Target, an XRE family transcriptional regulator from Alicyclobacillus: MLQSRLREARIAKNMKPSDVAKAVGITERAYRYIEAGERVPSLETAIKLEQVLGIPPRELLVQSNSTSEPGSEQGEHTA

Starting antibody Fv: VH: QVQLVQSGAEVKKPGASVKVSCRASGYTFLGYSRHWVRQAPGQGLEWMGWSNGITGNTNYTQKFQGRVTLTTDTSINTAYMELSRLRPDDTAVYYCARRNYNGDGVLTFIPWGQGTLVTVSS VL: QSVLTQPPSASGSPGQSVTISCTGTSNDDGLGRYVSWYQHHPGKAPKLMIYEVSKRLSGVPDRFSGSKSGNTASLTVSGLQAEDEADYYCNSDTGSGYSVFGGGTKLTVL

Folding the sequences together gives this model.
């Protein structure tokens, strides 16, 4: 399951995704992709998100940890 | 000018793993997610998941959780899809695609890679 | 999980119009509100035709149009030409950050 600090912060403030999008001046669709971590916001948008939701821009613009590591080494699976 | 170029076709036995690469050329992909979609013979398109090389985030459908690993090497603008414990019904053409944007609008999947045929046979 | 249902086939004669439905799209404030359409010729990569329900990608002929009413999106191909014979897929995102394609419609030009 994808975790999102933006989503947690938004819910804690009882805001809809559309409310956040309006407050930062982007479409709701753009915000939802940013909240899901699929889309990286511009620096300008990241700064506005901090003002609205309190999440620092570096958490939106810097790589987070990937999913868990692969279950086995690939070299043992030969054709 | 923007292209996604995938690695070549692969033939694997059941139980093996495959790692398909998807290299972007002609454009720097900061902030764009790379999506993976497959098509088995006689079947429709099946969305598998995405990765974002800047955030390090990934997402997959429940069907592929535990078997798929999506990674990115941003130094060479390349995304990878690794599928483990292959079965004959994993035989498919595997596509990568970029989710593209038009300002605040979303074009969705464009461009697509050329596809990589993975054949799993005993 | 969301399911997008398309008819398995559709057909029309050259010059006629055909409409392909895609049912199961969301009307709520989630990502599923928006639908895109892809044309897929065998042996080629899928090609984006329509995004955001009704917007044509640059270079796509205006005989391709999209619409949505309730949970059903539609792709209409007017003035059918032989080259339009292909598989057509709708695509939408779910509210959980996943994406889903419809089952596909094989369009035959008679």
């Amino acid at each position: 399951m994808l975790q999102s600090r933006l989503r947690e912060a938004r819910i804690a403030k009882n805001m809809k995704p559309s409310d956040v999008a309006k407050a930062v001046g982007i479409t709701e669709r753009a915000y939802r992709y940013i909240e899901a971590g699929e889309r990286v916001p511009s620096l300008e948008t990241a700064i506005k998100l901090e003002q609205v939701l309190g999440i620092p821009p570096r958490e939106l613009l810097v790589q987070s940890n990937s999913t868990s590591e692969p279950g086995s080494e690939q070299g043992e699976h030969t054709a | 000018q923007v292209q996604l170029v995938q690695s070549g076709a692969e033939v694997k036995k059941p139980g093996a793993s495959v790692k398909v690469s998807c290299r972007a050329s002609g454009y720097t992909f900061l902030g764009y997610s790379r999506h993976w979609v497959r098509q088995a013979p006689g079947q429709g398109l099946e969305w598998m998941g995405w990765s974002n090389g800047i955030t390090g985030n990934t997402n997959y459908t429940q069907k592929f959780q535990g078997r798929v690993t999506l990674t990115t090497d941003t130094s060479i603008n390349t995304a990878y899809m690794e599928l483990s414990r292959l079965r004959p019904d994993d035989t498919a053409v595997y596509y990568c695609a970029r989710r593209n944007y038009n300002g605040d609008g979303v074009l969705t999947f464009i461009p697509w890679g050329q596809g990589t045929l993975v054949t799993v046979s005993s | 999980q969301s399911v997008l249902t398309q008819p398995p086939s559709a057909s029309g004669s050259p010059g006629q119009s055909v409409t392909i439905s895609c049912t199961g799209t969301s009307n709520d404030d989630g990502l599923g509100r928006y639908v895109s359409w892809y044309q897929h010729h065998p042996g080629k990569a899928p090609k984006l035709m329509i995004y955001e329900v009704s917007k044509r990608l640059s270079g796509v002929p205006d005989r391709f149009s999209g619409s949505k009413s309730g949970n059903t999106a539609s792709l209409t191909v007017s003035g059918l030409q032989a080259e339009d014979e292909a598989d057509y897929y709708c695509n939408s995102d779910t509210g959980s950050g996943y994406s889903v394609f419809g089952g596909g419609t094989k369009l035959t030009v008679l």

The site centred on the target's helix from Glu28 to Ala36 and the following loop, Gly37 to Val40, with Gln63 and Ser64 at one edge. Heavy-chain residues surrounded Glu38, while both chains met Arg29 and Tyr33. Antibody residues carry H: or L: for the heavy or light chain and are numbered sequentially along each; target residues have no prefix.

All structures and changes in binding were computed, and none was checked by experiment. Each round made a substitution in the baseline, the best design up to that point.

Round 1 made H:D104S in CDR-H3, where the aspartate had packed against Thr27. The variant's affinity was estimated to be far below that of the baseline, the starting Fv. No reliable pose emerged. So modest a contact hardly explained the loss, though the negative charge may have suited this arginine-rich face.

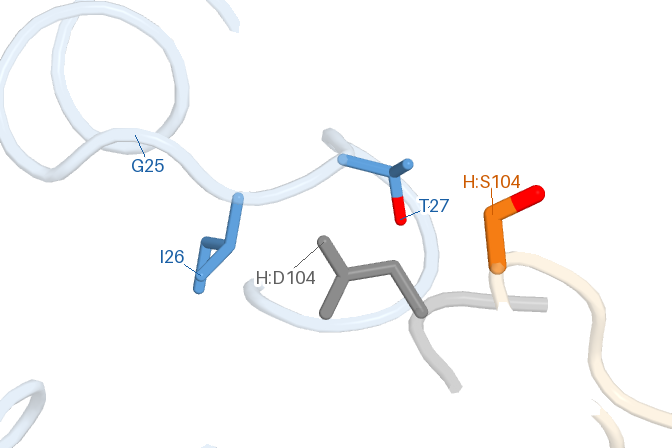
H:D104S on the baseline pose near Gly25, Ile26 and Thr27, with the old side chain gray, the new one orange and target residues blue. The close-ups each come from a single predicted structure, whose polar contacts are dashed; the text follows the consensus of the predictions, so the two can differ.

Round 2 tried H:Y101I in the same loop, replacing a tyrosine that lay against Arg39. The predicted effect on affinity was strongly detrimental, and the variant could not be placed with confidence. A flat ring can lie along an arginine side chain, and branched isoleucine was probably a poor stand-in.

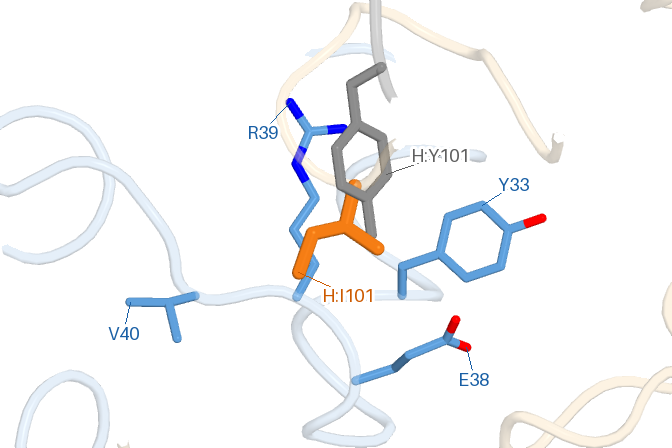
H:Y101I on the baseline pose, with Tyr33, Glu38, Arg39 and Val40.

Round 3 introduced H:R99F, also in CDR-H3. The arginine had formed a salt bridge with Glu38 and a hydrogen bond with Tyr33, packing on both despite the like charge of Arg29 nearby. The substitution was expected to weaken the complex, and it gave no dependable pose. Phenylalanine kept the bulk but presumably left Glu38 without its countercharge.

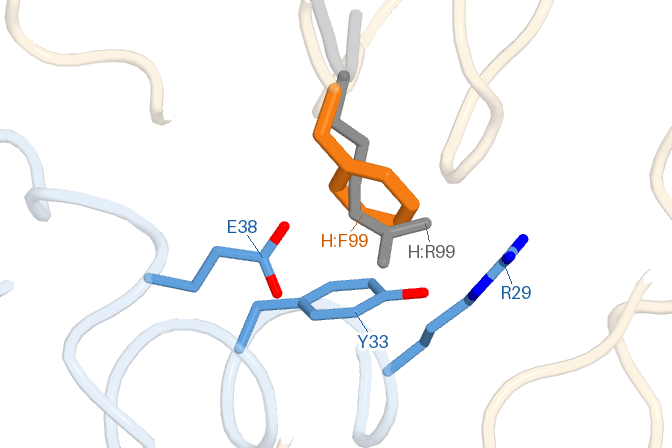
H:R99F on the baseline pose, with Arg29, Tyr33 and Glu38.

Round 4 made H:G56Y in CDR-H2, where the glycine only grazed Gln63 and Ser64. Estimated affinity stayed close to the baseline's, and the glycine was kept. The tyrosine packed on Ser64, but the pose shifted, and backbone hydrogen bonds from H:Ile54 to Gln63 and H:Thr55 to Ser64 disappeared. Gain and loss may have cancelled.

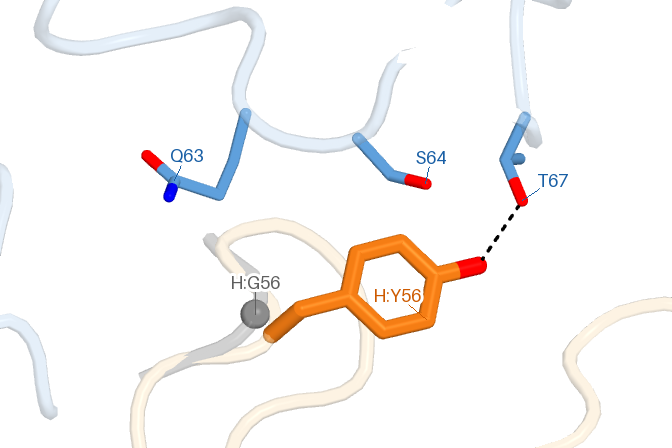
H:G56Y in the variant's pose, with Gln63, Ser64 and Thr67.

Round 5 tested L:D29E in CDR-L1. The aspartate had held Arg32 through a salt bridge and a backbone hydrogen bond. Essentially no effect on affinity was expected, and the baseline stood. The glutamate found no steady partner, and the shifted pose also lost the salt bridge from L:Arg33 to Glu28. These peripheral pairs apparently contributed little on balance.

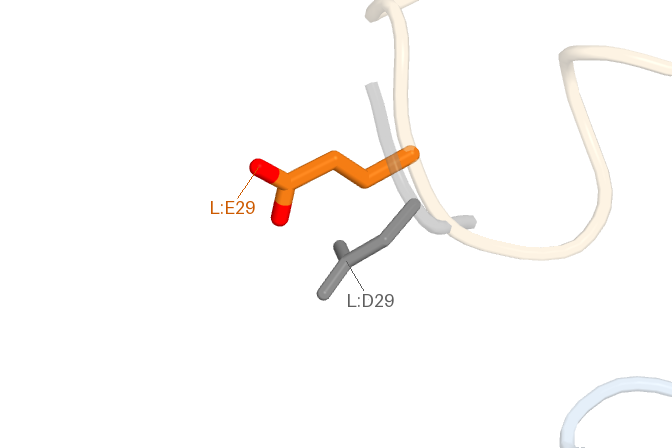
H:Fv light-chain substitution L:D29E, with no target residue close enough to draw.

Round 6 made H:S33L in CDR-H1, where the serine had packed on Glu38 and hydrogen-bonded to it. This was expected to weaken the complex severely. No convincing pose was found. Leucine probably crowded the carboxylate while depriving it of a polar partner.

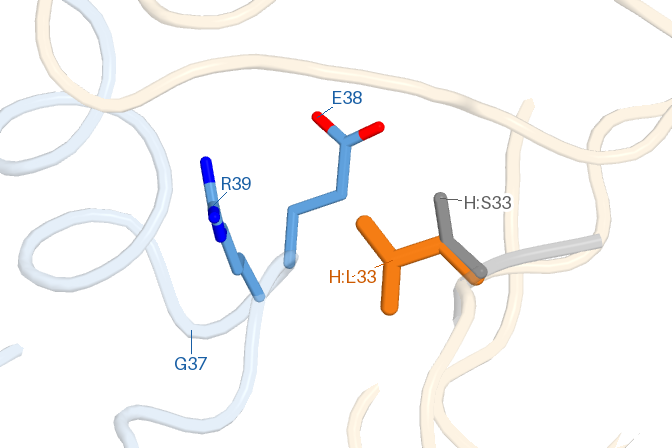
H:S33L on the baseline pose, with Gly37, Glu38 and Arg39.

Round 7 introduced H:G105E at a CDR-H3 glycine with no steady target contact. The variant's affinity was estimated to be higher, and it became the baseline. The glutamate made no steady contact either, and the shifted pose lost interactions with Ser64, Glu28 and Tyr33, so the contacts did not explain the gain. Longer-range attraction to the target's arginines or a less flexible loop might have contributed.

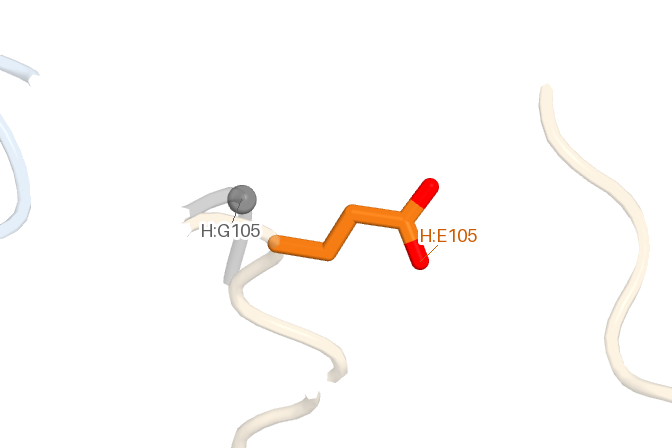
H:G105E, with no target residue close enough to draw.

Round 8 tried H:R99A, removing the arginine that paired with Glu38 and bonded to Tyr33. The predicted effect was strongly detrimental. The antibody adopted a different pose, with the alanine scarcely reaching Glu38. Losing both charge and reach had probably removed an anchor.

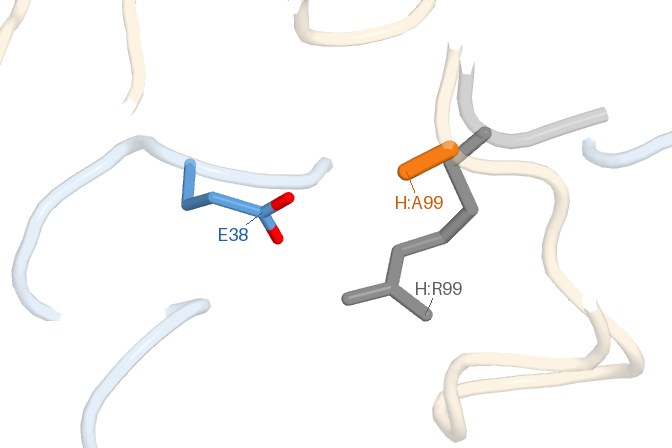
H:R99A in the variant's pose, with Glu38.

Round 9 made H:G56V, at a glycine that now brushed Ser64 and Ser66. It was expected to weaken the complex. The valine packed on Gln63 and Thr67, but H:Thr55 lost its packing on Gly37, and H:Asn57 moved its hydrogen bond from the backbone of Ala36 to that of Gly37. As with tyrosine, a side chain here seemed to gain contacts at its neighbours' expense, and valine's branching may have suited the loop less well.

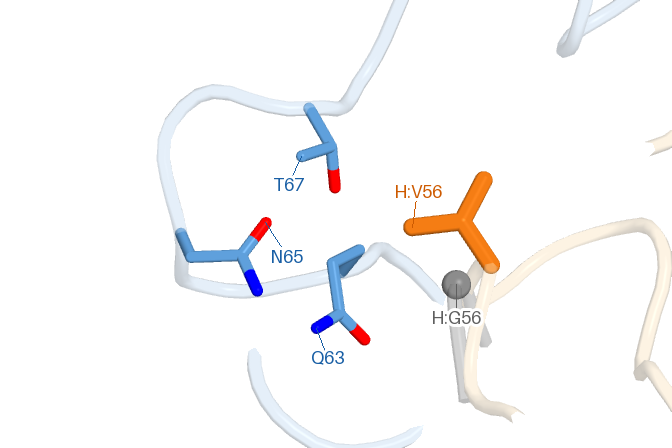
H:G56V in the variant's pose, with Gln63, Asn65 and Thr67.

Round 10 tested H:N57A in CDR-H2. The asparagine had packed on Gly37 and hydrogen-bonded to the backbone of Ala36. Affinity was estimated to exceed the baseline's, and the substitution was carried forward with H:G105E. In a shifted pose, alanine kept the Gly37 packing. The hydrogen bond may not have repaid the cost of stripping water from the amide, and a methyl group could fit neatly against glycine.

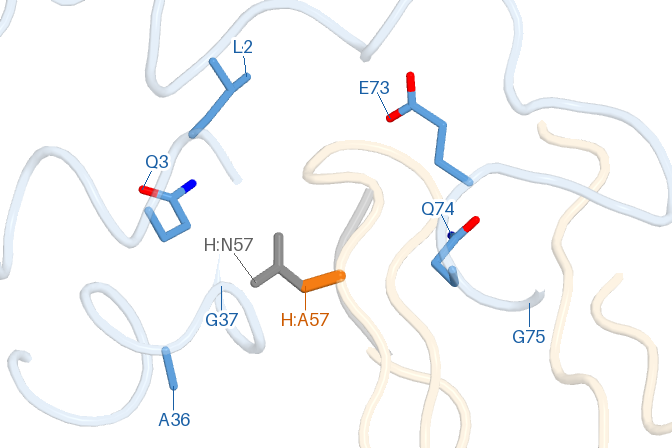
H:N57A, with nearby residues including Leu2, Gln3, Ala36 and Gly37.

Round 11 introduced H:V106P in CDR-H3, where the valine packed on Arg29 and Tyr33. The predicted effect on affinity was strongly detrimental. Proline kept both contacts, and H:Asp104 gained others with Ala30 and Arg39, including a salt bridge. However, H:Ile54 lost its hold on Gln63 and Ser64, and framework H:Thr74 its hydrogen bond to Gln63. In this background, proline may have reshaped the loop and pulled the far edge of the interface away.

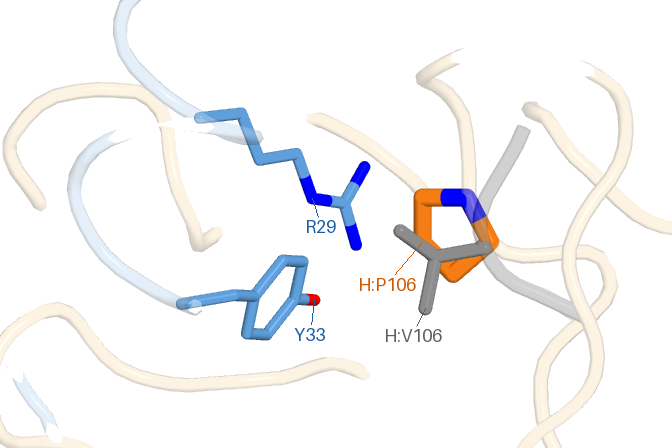
H:V106P, with Arg29 and Tyr33.

Round 12 made H:R99S, at the arginine still engaging Glu38 and Tyr33. It was expected to weaken the complex greatly. The serine hydrogen-bonded to Glu38, but in a different pose. A short, neutral donor apparently could not replace a long, charged side chain that also reached Tyr33.

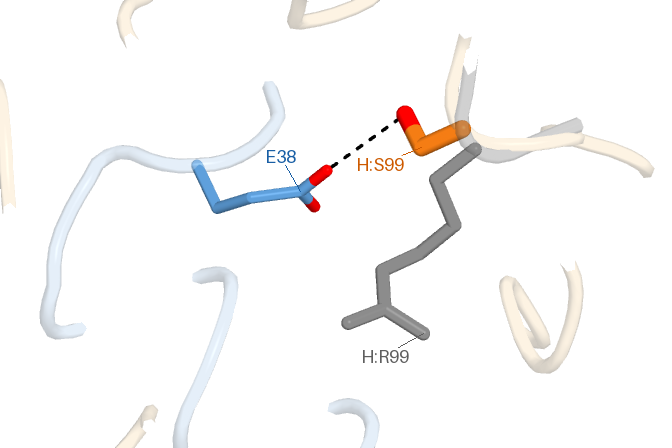
H:R99S in the variant's pose, with Glu38.

Round 13 tried H:I54L in CDR-H2. The isoleucine had packed on Val40 and Gln63, with a backbone hydrogen bond to Ser64. Estimated affinity was close to the baseline's, so isoleucine stayed. Leucine preserved those interactions and also reached Leu61 and Val62. Either aliphatic shape seemed adequate for this patch.

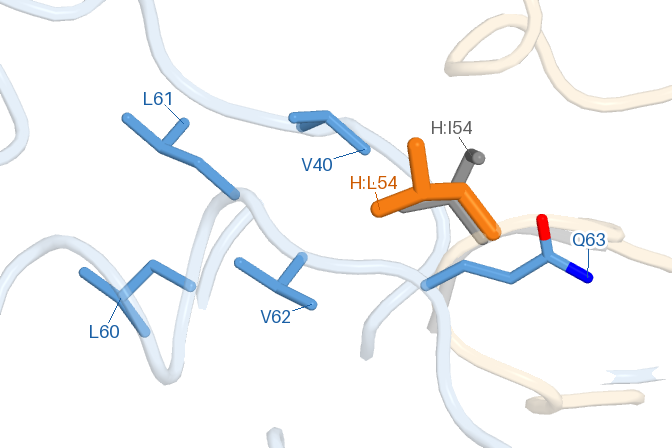
H:I54L, with Val40, Leu60, Leu61, Val62 and Gln63.

Round 14 made L:G97V in CDR-L3, where the glycine had no steady contact with the target. The predicted effect was beneficial, and the substitution joined the baseline. The valine packed on Tyr33, Ala36 and Glu38, while H:Arg99 lost its hydrogen bond to Tyr33. Filling unused space beside the helix with a compact nonpolar group probably outweighed that loss.

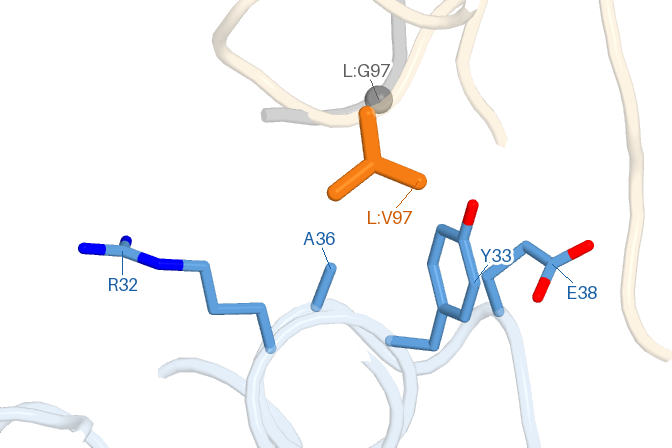
L:G97V, with Arg32, Tyr33, Ala36 and Glu38.

Round 15 tested H:V106P on this new baseline, in which H:Val106 still lay against Arg29 and Tyr33. It was expected to leave the complex about as strong, and it was not adopted. Proline kept that packing, added Ala30 and made a backbone hydrogen bond to Arg29. H:Asp104 moved from Thr27 to Ile34 and Ser42, and L:Leu31 lost its packing on Arg29 and Tyr33. Only L:G97V distinguished this variant from that of round 11, so the added valine may have helped the interface tolerate a rearranged loop.

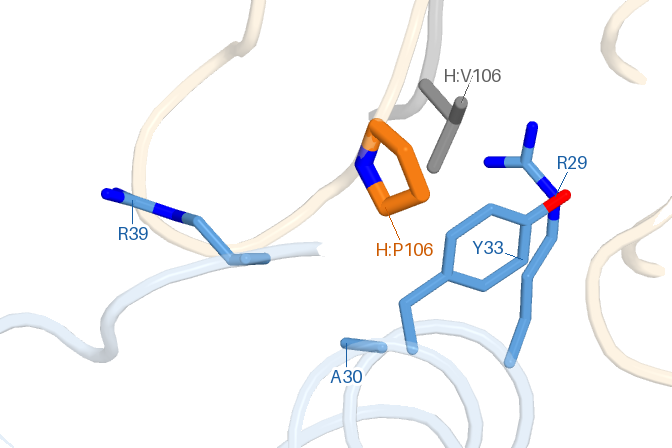
H:V106P, with Arg29, Ala30, Tyr33 and Arg39.

Round 16 introduced H:G31K in CDR-H1, where the glycine made only glancing contact with Glu38 and Val40. Affinity was estimated to be similar to the baseline's, and the glycine was retained. The lysine packed on Val40 but formed no salt bridge with Glu38, which may be why its charge brought no advantage.

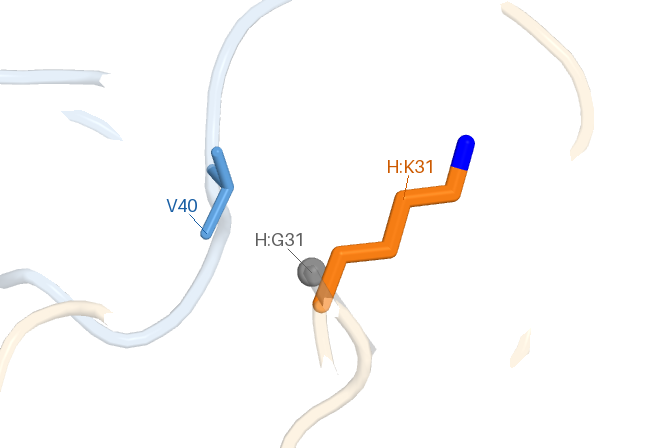
H:G31K, with Val40.

Round 17 made H:R99A in a background where the arginine packed on Tyr33 and paired with Glu38 but no longer hydrogen-bonded to the tyrosine. The predicted effect was strongly detrimental. Again the pose changed and the alanine hardly met Glu38. This pointed to the salt bridge and packing, more than the hydrogen bond, as the arginine's main contribution.

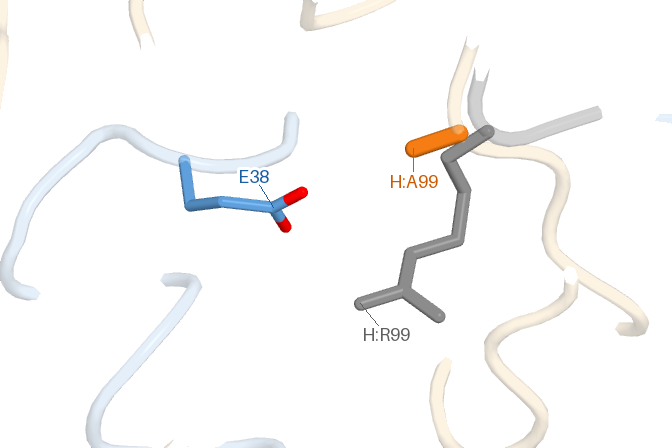
H:R99A in the variant's pose, with Glu38.

Round 18 tried H:Y101F, taking the hydroxyl from the ring that rested on Arg39. It was expected to weaken the complex. Phenylalanine kept the Arg39 contact and added Tyr33 in a shifted pose, so the contacts offered no clear explanation. Taken with the larger penalty for isoleucine, the result suggested that both ring and hydroxyl mattered.

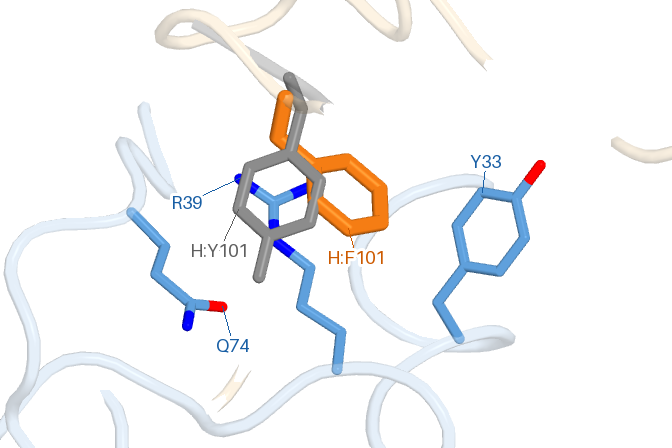
H:Y101F in the variant's pose, with Tyr33, Arg39 and Gln74.

The best design overall came from round 14 and combined H:G105E, H:N57A and L:G97V. It was predicted to bind far better than the starting Fv, although its modelled interface was only moderately certain.

Final antibody Fv: VH: QVQLVQSGAEVKKPGASVKVSCRASGYTFLGYSRHWVRQAPGQGLEWMGWSNGITGATNYTQKFQGRVTLTTDTSINTAYMELSRLRPDDTAVYYCARRNYNGDEVLTFIPWGQGTLVTVSS VL: QSVLTQPPSASGSPGQSVTISCTGTSNDDGLGRYVSWYQHHPGKAPKLMIYEVSKRLSGVPDRFSGSKSGNTASLTVSGLQAEDEADYYCNSDTGSVYSVFGGGTKLTVL

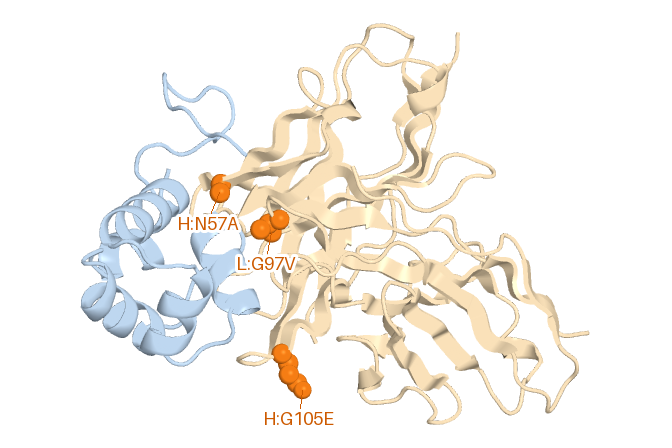
The final complex, with the target pale blue, the antibody pale orange and the side chains that differ from the start as orange spheres.

The predictions favored a binder built around Glu38, with arginine at H:99 for the salt bridge and a small hydrogen-bonding serine at H:33. H:His35, H:Trp50 and H:Asn52 completed that pocket but were not varied. Arg39 was best met by tyrosine at H:101, and the acidic residues H:Asp104 and H:Glu105 were preferred in CDR-H3, for reasons the contacts left uncertain.

Around this polar core, the models favored compact nonpolar side chains: alanine at H:57 against Gly37, valine at L:97 against Tyr33 and Ala36, valine at H:106 against Arg29 and Tyr33, and isoleucine or leucine at H:54 against Val40. They argued against replacing H:Arg99 with a neutral residue, putting leucine at H:33 or valine at H:56, and giving up the ring or hydroxyl of H:Tyr101. Proline at H:106 was at best neutral, and extra contacts at the rim, from H:31, H:54 or H:56, brought no predicted gain.